# Single mutations in a nanobody against a bacterial DUF433 protein

The starting design is a nanobody (VHH) that the predictions cannot place reliably on its target, a bacterial DUF433 domain-containing protein. Every structure and binding outcome described here is computed rather than measured.

Target sequence: MTTTIDIGTLIVKTPDTCGGRPRIANRRLSVQQIAVLYTREKLSPEEIKEEYDGLTLAEVHAALAYYYANTEQIETYLAQEKAEYDRAVAEYRKNQQL

Starting nanobody: DVQLVESGGGLVQPGGSLRLSCVASGFTLKYFAVGWVRQAPGKGLEWVSEILYNGLPLYADSVKGRFAISRDNAKNTLYLQMNRLKPEDTAVYYCARGEPRLDYIDYAGQGTQVTVSS

Backbone model:
């Protein structure tokens, strides 16, 4: 028996996974990670799929659609992550001098 | 198929150095959070270091200033330079890939033994 997939169910948000950020259902792969691979690393949807065992093109495209529908939200998450990295780099450099 | 293969472990005296290598296949290192976790005899896994997709390194407090993580994207290889080794660094060291970070590991290698003993 073949079941029609509701594409709206492919992206979920849950408090205890990925910090509550949007992700692929049944995986810990966030929308923001897929968006980075597509928009910054310039990977095609097929290339993204090939990096993750069992990932489908439907899931990749759902994440990209979510990103473009919610770009400001996702870009805010990416900026928060960059701020965390910048703080960690500063602490690393300080510890190397000690 | 995703595979991570560690090497470079061994027996070393306190104060010594080792360089661990991890060759990745089946995925592109630079697109993932990758790093090192370790397990001392009879203990749970301890996060040691990770390098995030943007290239920035992170370290556990216990190894800061002594360990340096790096990667060679052309060889799809991750490294851990371990200096000023202490007996408490004795463990099996695993190369691991996180999704999206090493707080959740989706793949790990079989490990390489590091023993620090006089």
């Amino acid at each position: 028996m073949t079941t029609t997939i509701d594409i709206g169910t492919l992206i979920v948000k849950t408090p205890d996974t990925c910090g509550g950020r949007p992700r692929i259902a049944n995986r810990r792969l966030s929308v923001q990670q897929i968006a980075v691979l597509y928009t910054r690393e310039k990977l095609s949807p097929e290339e993204i799929k090939e990096e993750y065992d069992g990932l489908t093109l439907a899931e990749v495209h759902a994440a990209l659609a979510y990103y473009y529908a919610n770009t400001e939200q996702i870009e805010t998450y990416l900026a928060q992550e960059k701020a965390e990295y910048d703080r960690a780099v500063a602490e690393y450099r300080k510890n190397q001098q000690l | 198929d995703v595979q991570l293969v560690e090497s470079g472990g061994g027996l070393v005296q306190p104060g010594g150095s080792l360089r661990l290598s991890c060759v990745a296949s089946g995925f592109t290192l630079k697109y993932f959070a990758v790093g090192w976790v370790r397990q001392a005899p009879g203990k749970g896994l301890e996060w040691v270091s990770e390098i995030l997709y943007n290239g920035l390194p992170l370290y556990a407090d216990s190894v800061k200033g002594r360990f340096a993580i790096s990667r060679d994207n052309a060889k799809n290889t991750l490294y851990l330079q371990m200096n000023r080794l202490k007996p408490e660094d004795t463990a099996v060291y695993y190369c691991a890939r996180g999704e999206p970070r090493l707080d959740y590991i989706d793949y790990a290698g079989q490990g390489t033994q590091v023993t620090v003993s006089s």

Residues are numbered sequentially along each chain, not by an antibody scheme, and the nanobody's three binding loops are called CDR1, CDR2 and CDR3. Each trial makes one mutation in the running best and is compared with it.

## 1. Tyr31→Phe

Tyr31→Phe in CDR1 leaves predicted affinity about the same, and the starting design remains the running best. The mutation removes a hydroxyl group and keeps the aromatic ring. Neither version has a dependable position on the target, so their contacts cannot be compared.

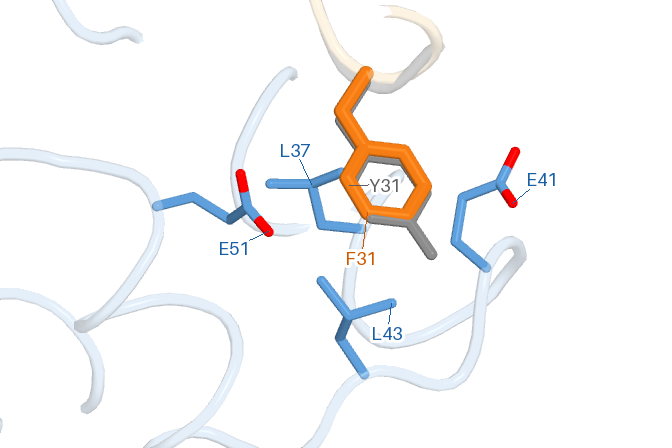
Tyr31→Phe, with the old side chain in gray, the new one in orange, and target residues Leu37, Glu41, Leu43 and Glu51 in blue. In every panel, a dashed line is a polar contact in that particular model; the text follows the consensus of the predictions, so the two can differ.

## 2. Leu58→Ile

With Leu58→Ile, at the end of CDR2, the design ranks about level with the running best, and leucine is kept. Isoleucine has the same size and hydrophobic character but branches closer to the backbone. The binding mode stays unresolved.

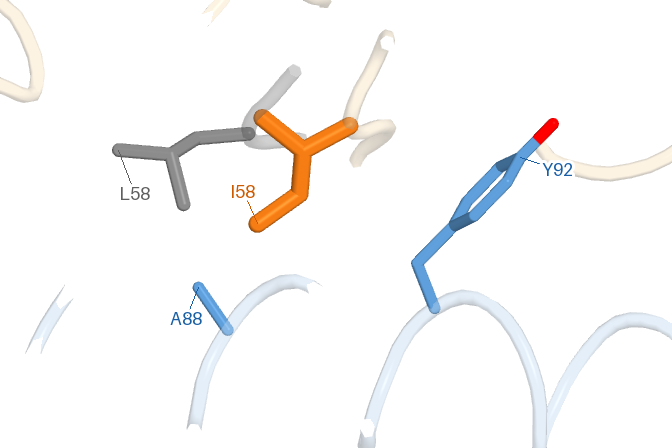
Leu58→Ile, shown with target residues Ala88 and Tyr92.

## 3. Leu58→Met

Leu58→Met is expected to make little difference to affinity and is not carried forward. Methionine offers an unbranched, more flexible hydrophobic chain, but like isoleucine it does not settle the nanobody on a site.

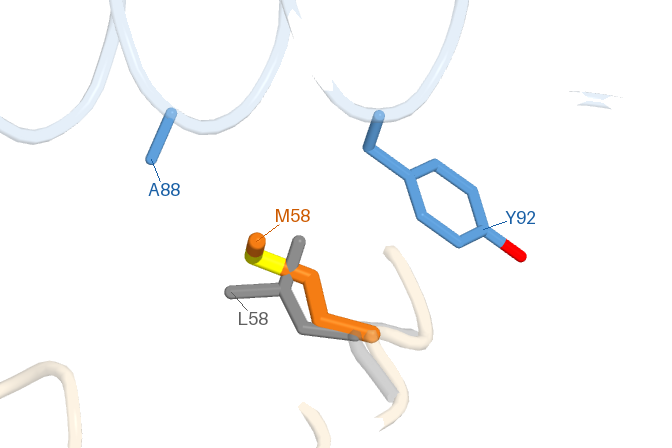
Leu58→Met with target residues Ala88 and Tyr92, the old binder superimposed on the new pose.

## 4. Glu99→Val

Glu99→Val in CDR3 ranks worse, so glutamate stays. The mutation exchanges a negative charge for a short hydrophobic branch. The charge may be useful, but with both poses uncertain, no particular contact accounts for the decline.

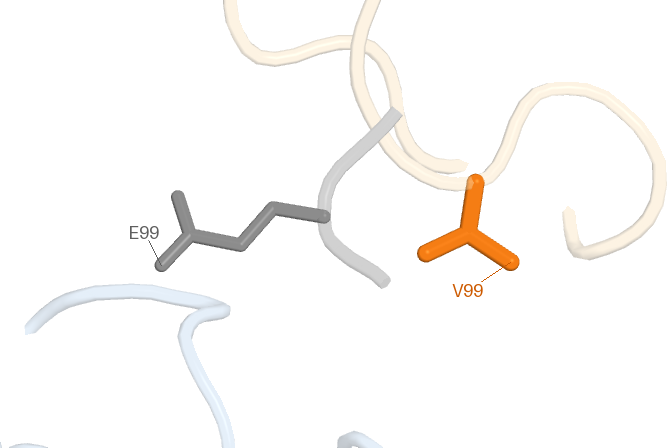
Glu99→Val, with the old binder superimposed on the new pose and no target residue near enough to draw.

## 5. Thr28→Pro

Predicted affinity is lower with Thr28→Pro in CDR1, and the mutation is dropped. Proline removes both a side-chain hydroxyl and the backbone NH, and it restricts the shape of the loop. Any of these could matter, though there is no trustworthy pose to distinguish them.

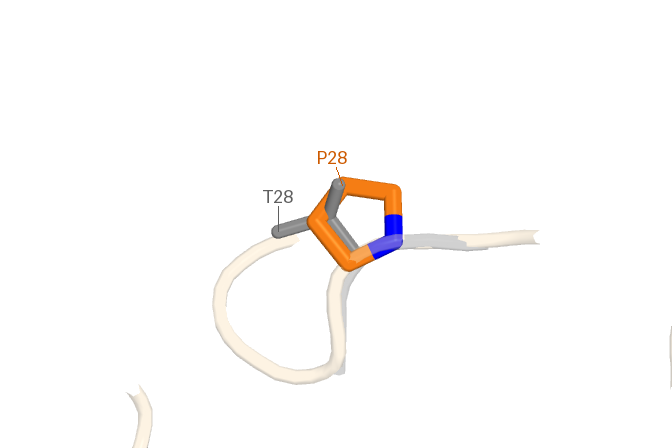
Thr28→Pro, with the old binder overlaid on the new pose and no target residue within drawing range.

## 6. Tyr31→Lys

Tyr31→Lys is inferior by the score, leaving the starting design in place. Contacts cannot be assigned before or after the change. Since phenylalanine is tolerated here and a flexible, positively charged chain is not, the position appears to prefer an aromatic ring.

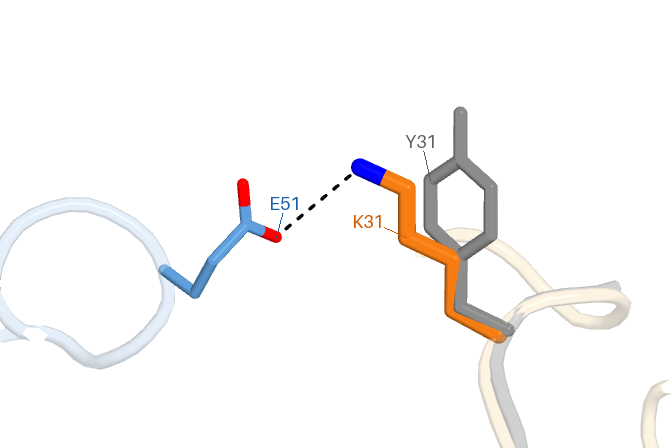
Tyr31→Lys with target residue Glu51, the old binder overlaid on the new pose.

## 7. Phe32→Trp

Phe32→Trp in CDR1 is expected to enhance affinity, and this design becomes the running best. Where the phenylalanine version has no reliable placement, the nanobody now takes a defined pose. Its Trp32 forms a hydrogen bond to target Glu51 and rests against target Glu51 and Tyr52.

Tryptophan has a broader ring system than phenylalanine and an NH that can donate a hydrogen bond. That combination plausibly suits a patch where an acidic residue adjoins an aromatic one.

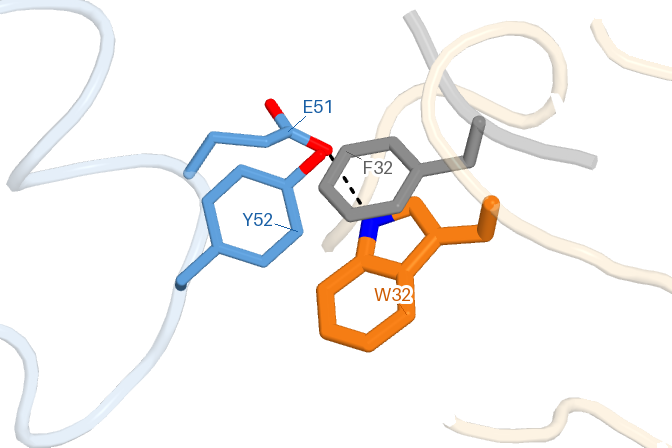
Phe32→Trp, shown with target residues Glu51 and Tyr52.

## 8. Pro100→Trp

Pro100→Trp in CDR3 ranks better and is carried forward with Trp32. Proline contacts only target Arg28, whereas tryptophan lies against target Cys18, Arg21, Arg28 and Ser30, all in loops. A large, flat ring is well suited to cysteine and to the long side chains of arginine.

Elsewhere, binder Tyr53 gains a hydrogen bond to target Gln32, and binder Glu99 gains one to the backbone of target Leu29. The benefit may therefore reflect both local packing and better seating of the nanobody.

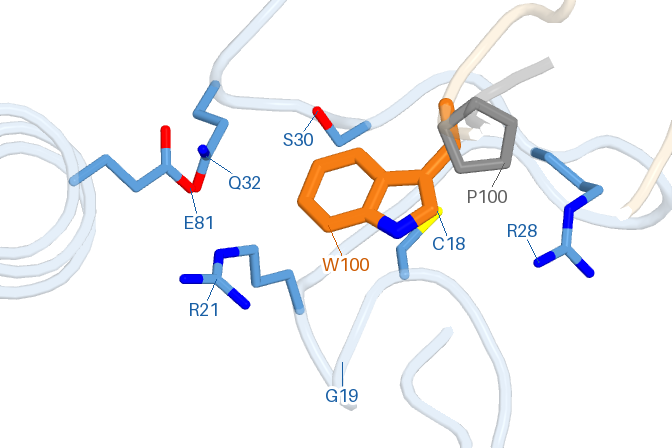
Pro100→Trp, with target residues including Cys18, Arg21, Arg28 and Ser30.

## 9. Tyr53→Leu

Predicted affinity is far higher with Tyr53→Leu in CDR2, which joins the two tryptophans in the running best. Tyrosine forms hydrogen bonds to target Gln32 and Glu81 and leans on target Gln33. Leucine keeps only the Gln33 contact. Binder Asn54 gains a hydrogen bond to the backbone of target Glu81, while binder Trp100 loses its contact with target Arg28.

The smaller side chain may let CDR2 sit more comfortably against the target helices, although the contacts alone do not explain so large a gain. Giving up hydrogen bonds does not necessarily harm a design.

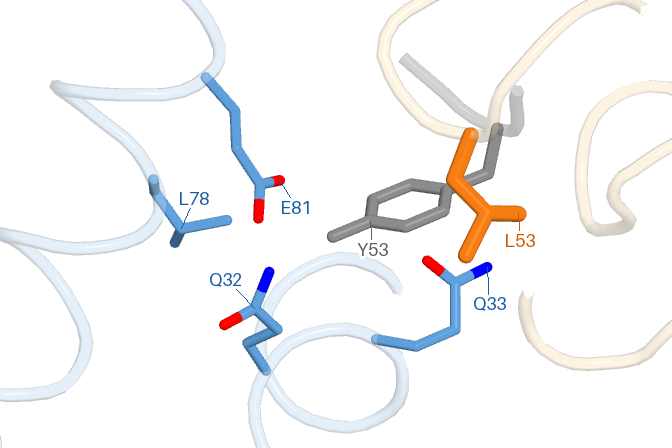
Tyr53→Leu, shown with target residues Gln32, Gln33, Leu78 and Glu81.

## 10. Phe27→Ser

Phe27→Ser in CDR1 is roughly equivalent by the score and is not adopted. Phenylalanine only grazes target Glu51, whereas serine forms a hydrogen bond to it. Binder Trp32 also picks up packing against that glutamate, but binder Thr28 loses a hydrogen bond to it. The exchange of one bonding partner for another probably leaves little net gain.

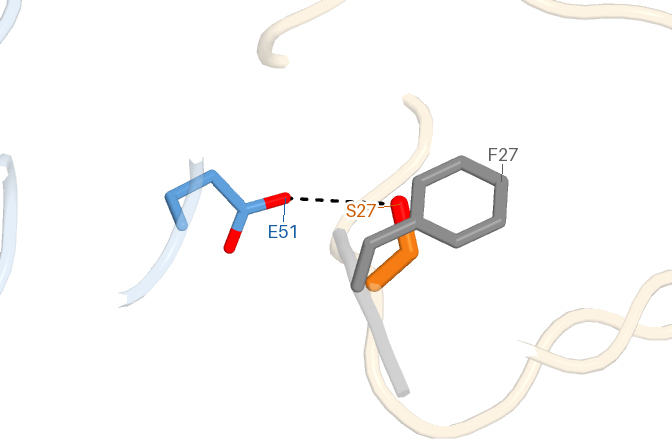
Phe27→Ser, shown with target residue Glu51.

## 11. Trp100→Leu

Trp100→Leu is expected to reduce affinity, so tryptophan is retained. In the running best, the ring contacts target Cys18 and Arg21. Leucine keeps Cys18 but trades Arg21 for target Arg28. Both leucine and proline touch Arg28 and fare worse than tryptophan, which suggests that a broad aromatic surface reaching Arg21 is more valuable.

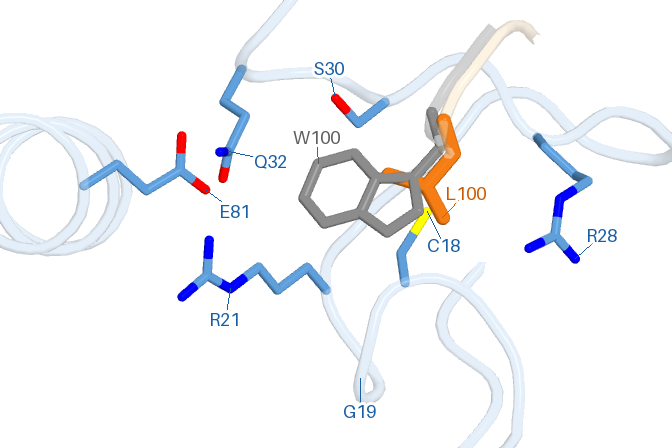
Trp100→Leu, with target residues including Cys18, Gly19, Arg21 and Arg28.

## 12. Leu56→Pro

Leu56→Pro in CDR2 ranks far worse and is discarded. Both residues lie against Glu84 and Tyr85 on a target helix. The mutant even adds contacts, from binder Trp32, Pro57 and Trp100 to target Glu51, Tyr85 and Arg28, respectively. However, binder Asn54 loses its hydrogen bond to the backbone of target Glu81.

A second proline directly before Pro57 may force CDR2 into a less suitable shape. The lost bond is the one that appears with Tyr53→Leu, consistent with this loop's geometry mattering more than extra packing.

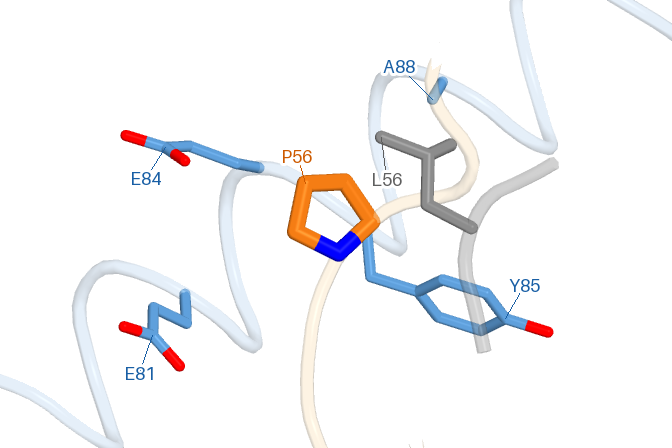
Leu56→Pro, shown with target residues Glu81, Glu84, Tyr85 and Ala88.

## 13. Asn54→Arg

With Asn54→Arg in CDR2, predicted affinity is lower, and the running best is unchanged. Arginine still touches target Glu81 but lacks asparagine's hydrogen bond to that residue's backbone. A positive charge might seem to suit a helix bearing Glu81 and Glu84, yet no salt bridge forms. The short amide seems better matched to the distance available.

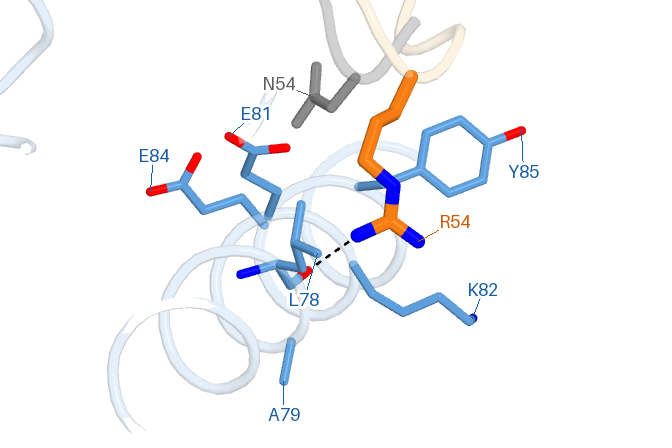
Asn54→Arg, with target residues including Glu81, Lys82, Glu84 and Tyr85.

## 14. Trp32→Asp

Trp32→Asp is far inferior by the score and is rejected. Tryptophan bonds to target Glu51 and rests on target Tyr52, whereas with aspartate the nanobody no longer has a reliable pose. The mutation removes the ring and its hydrogen-bond donor, and the new negative charge would probably be repelled by Glu51.

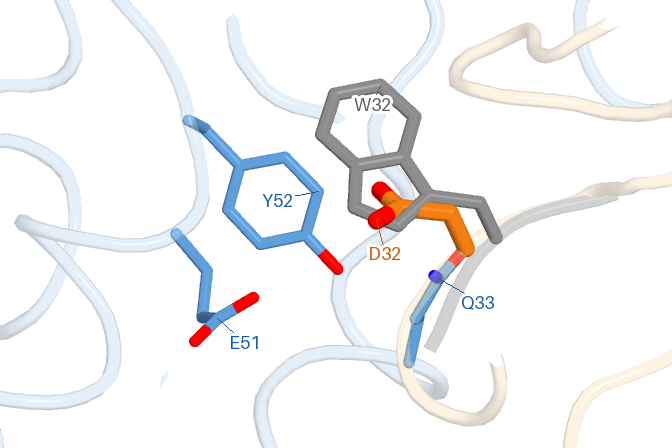
Trp32→Asp, shown with target residues Gln33, Glu51 and Tyr52.

## 15. Tyr31→Trp

Tyr31→Trp leaves predicted affinity essentially unchanged, and tyrosine stays. Both residues use their backbone to form hydrogen bonds with target Gln33 and Tyr52, and both contact target Leu37, Leu43 and Glu51. Tryptophan gives up the contact with target Glu41. At target Glu51, binder Trp32 gains packing and binder Thr28 loses a hydrogen bond.

Together with the phenylalanine and lysine trials, this suggests that any of the three aromatic side chains can cover the target's pair of leucines.

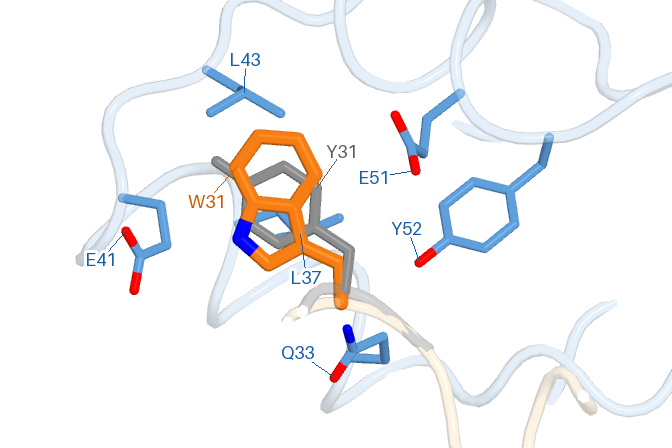
Tyr31→Trp, shown with target residues Gln33, Leu37, Glu41, Leu43, Glu51 and Tyr52.

## 16. Trp32→Arg

Trp32→Arg is expected to reduce affinity greatly and is not kept. Arginine preserves the contact with target Tyr52, but its hydrogen bond goes to the backbone of target Glu51, without a salt bridge to the side chain. Binder Glu99 also loses both its hydrogen bond and its packing with target Leu29.

The rigid tryptophan ring may thus help position CDR3 as well as making its own contacts. Neither charge tried here replaces it.

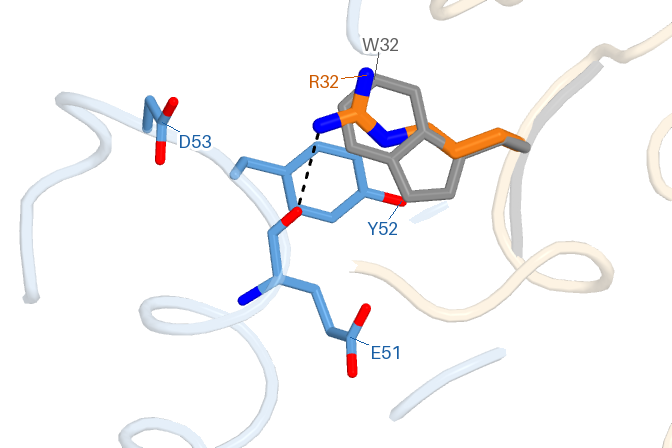
Trp32→Arg, shown with target residues Glu51, Tyr52 and Asp53.

## 17. Glu99→Trp

Glu99→Trp ranks worse, and the running best stands. Glutamate forms a salt bridge with target Arg27 and hydrogen bonds to the backbone of target Arg28 and Leu29, while also lying against those two residues. Tryptophan keeps that packing and reaches target Tyr52, but makes none of the polar interactions. Since valine also ranks worse, the carboxylate is probably what suits this positively charged loop.

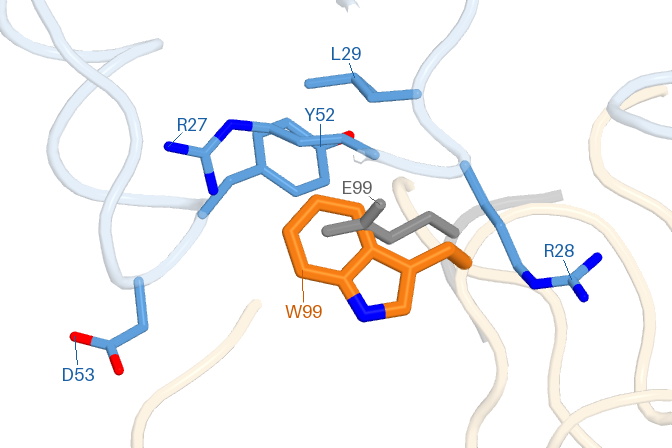
Glu99→Trp, with target residues including Arg27, Arg28, Leu29 and Tyr52.

## The final design

The overall best design carries Phe32→Trp, Tyr53→Leu and Pro100→Trp, one mutation in each binding loop. It ranks far better than the starting design, and its interface is predicted with confidence.

Final nanobody: DVQLVESGGGLVQPGGSLRLSCVASGFTLKYWAVGWVRQAPGKGLEWVSEILLNGLPLYADSVKGRFAISRDNAKNTLYLQMNRLKPEDTAVYYCARGEWRLDYIDYAGQGTQVTVSS

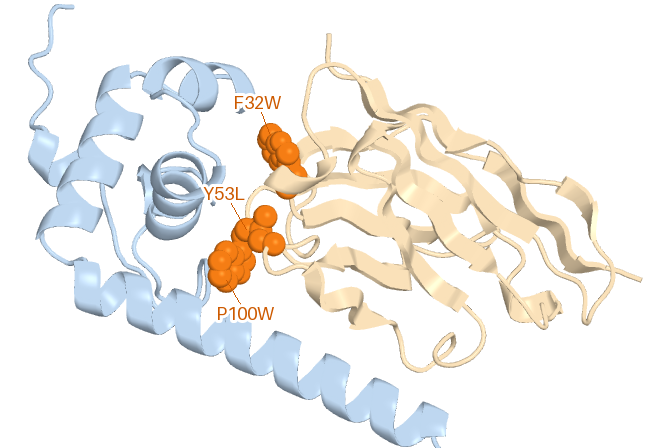
The final complex, with the target in pale blue, the binder in pale orange and the side chains that differ from the start as orange spheres.

## What the target wants from a binder

In CDR1, the predictions favor tryptophan at position 32, which offers a hydrogen-bond donor to target Glu51 and a ring to target Tyr52. Position 31 suits an aromatic residue over target Leu37 and Leu43. Binder Thr28 adds hydrogen bonding to target Glu51, and binder Lys30 forms a salt bridge with target Glu41, though no trial tests that bridge's contribution.

In CDR2, they favor leucine over tyrosine at position 53, against target Gln33. Asparagine at 54 supplies a short donor for the backbone of target Glu81, and leucine at 56 covers target Glu84 and Tyr85. In CDR3, they favor glutamate at 99 for the target loop from Arg27 to Leu29, and tryptophan at 100 against target Cys18 and Arg21. Binder Tyr104, which is never varied, rests on target Arg28.

The predictions argue against proline at binder positions 28 and 56, lysine at 31, aspartate or arginine at 32, arginine at 54, hydrophobic replacements at 99 and smaller aliphatic residues at 100. The largest predicted penalties come from putting a charge in place of Trp32 and from proline at 56, where added packing does not rescue the design.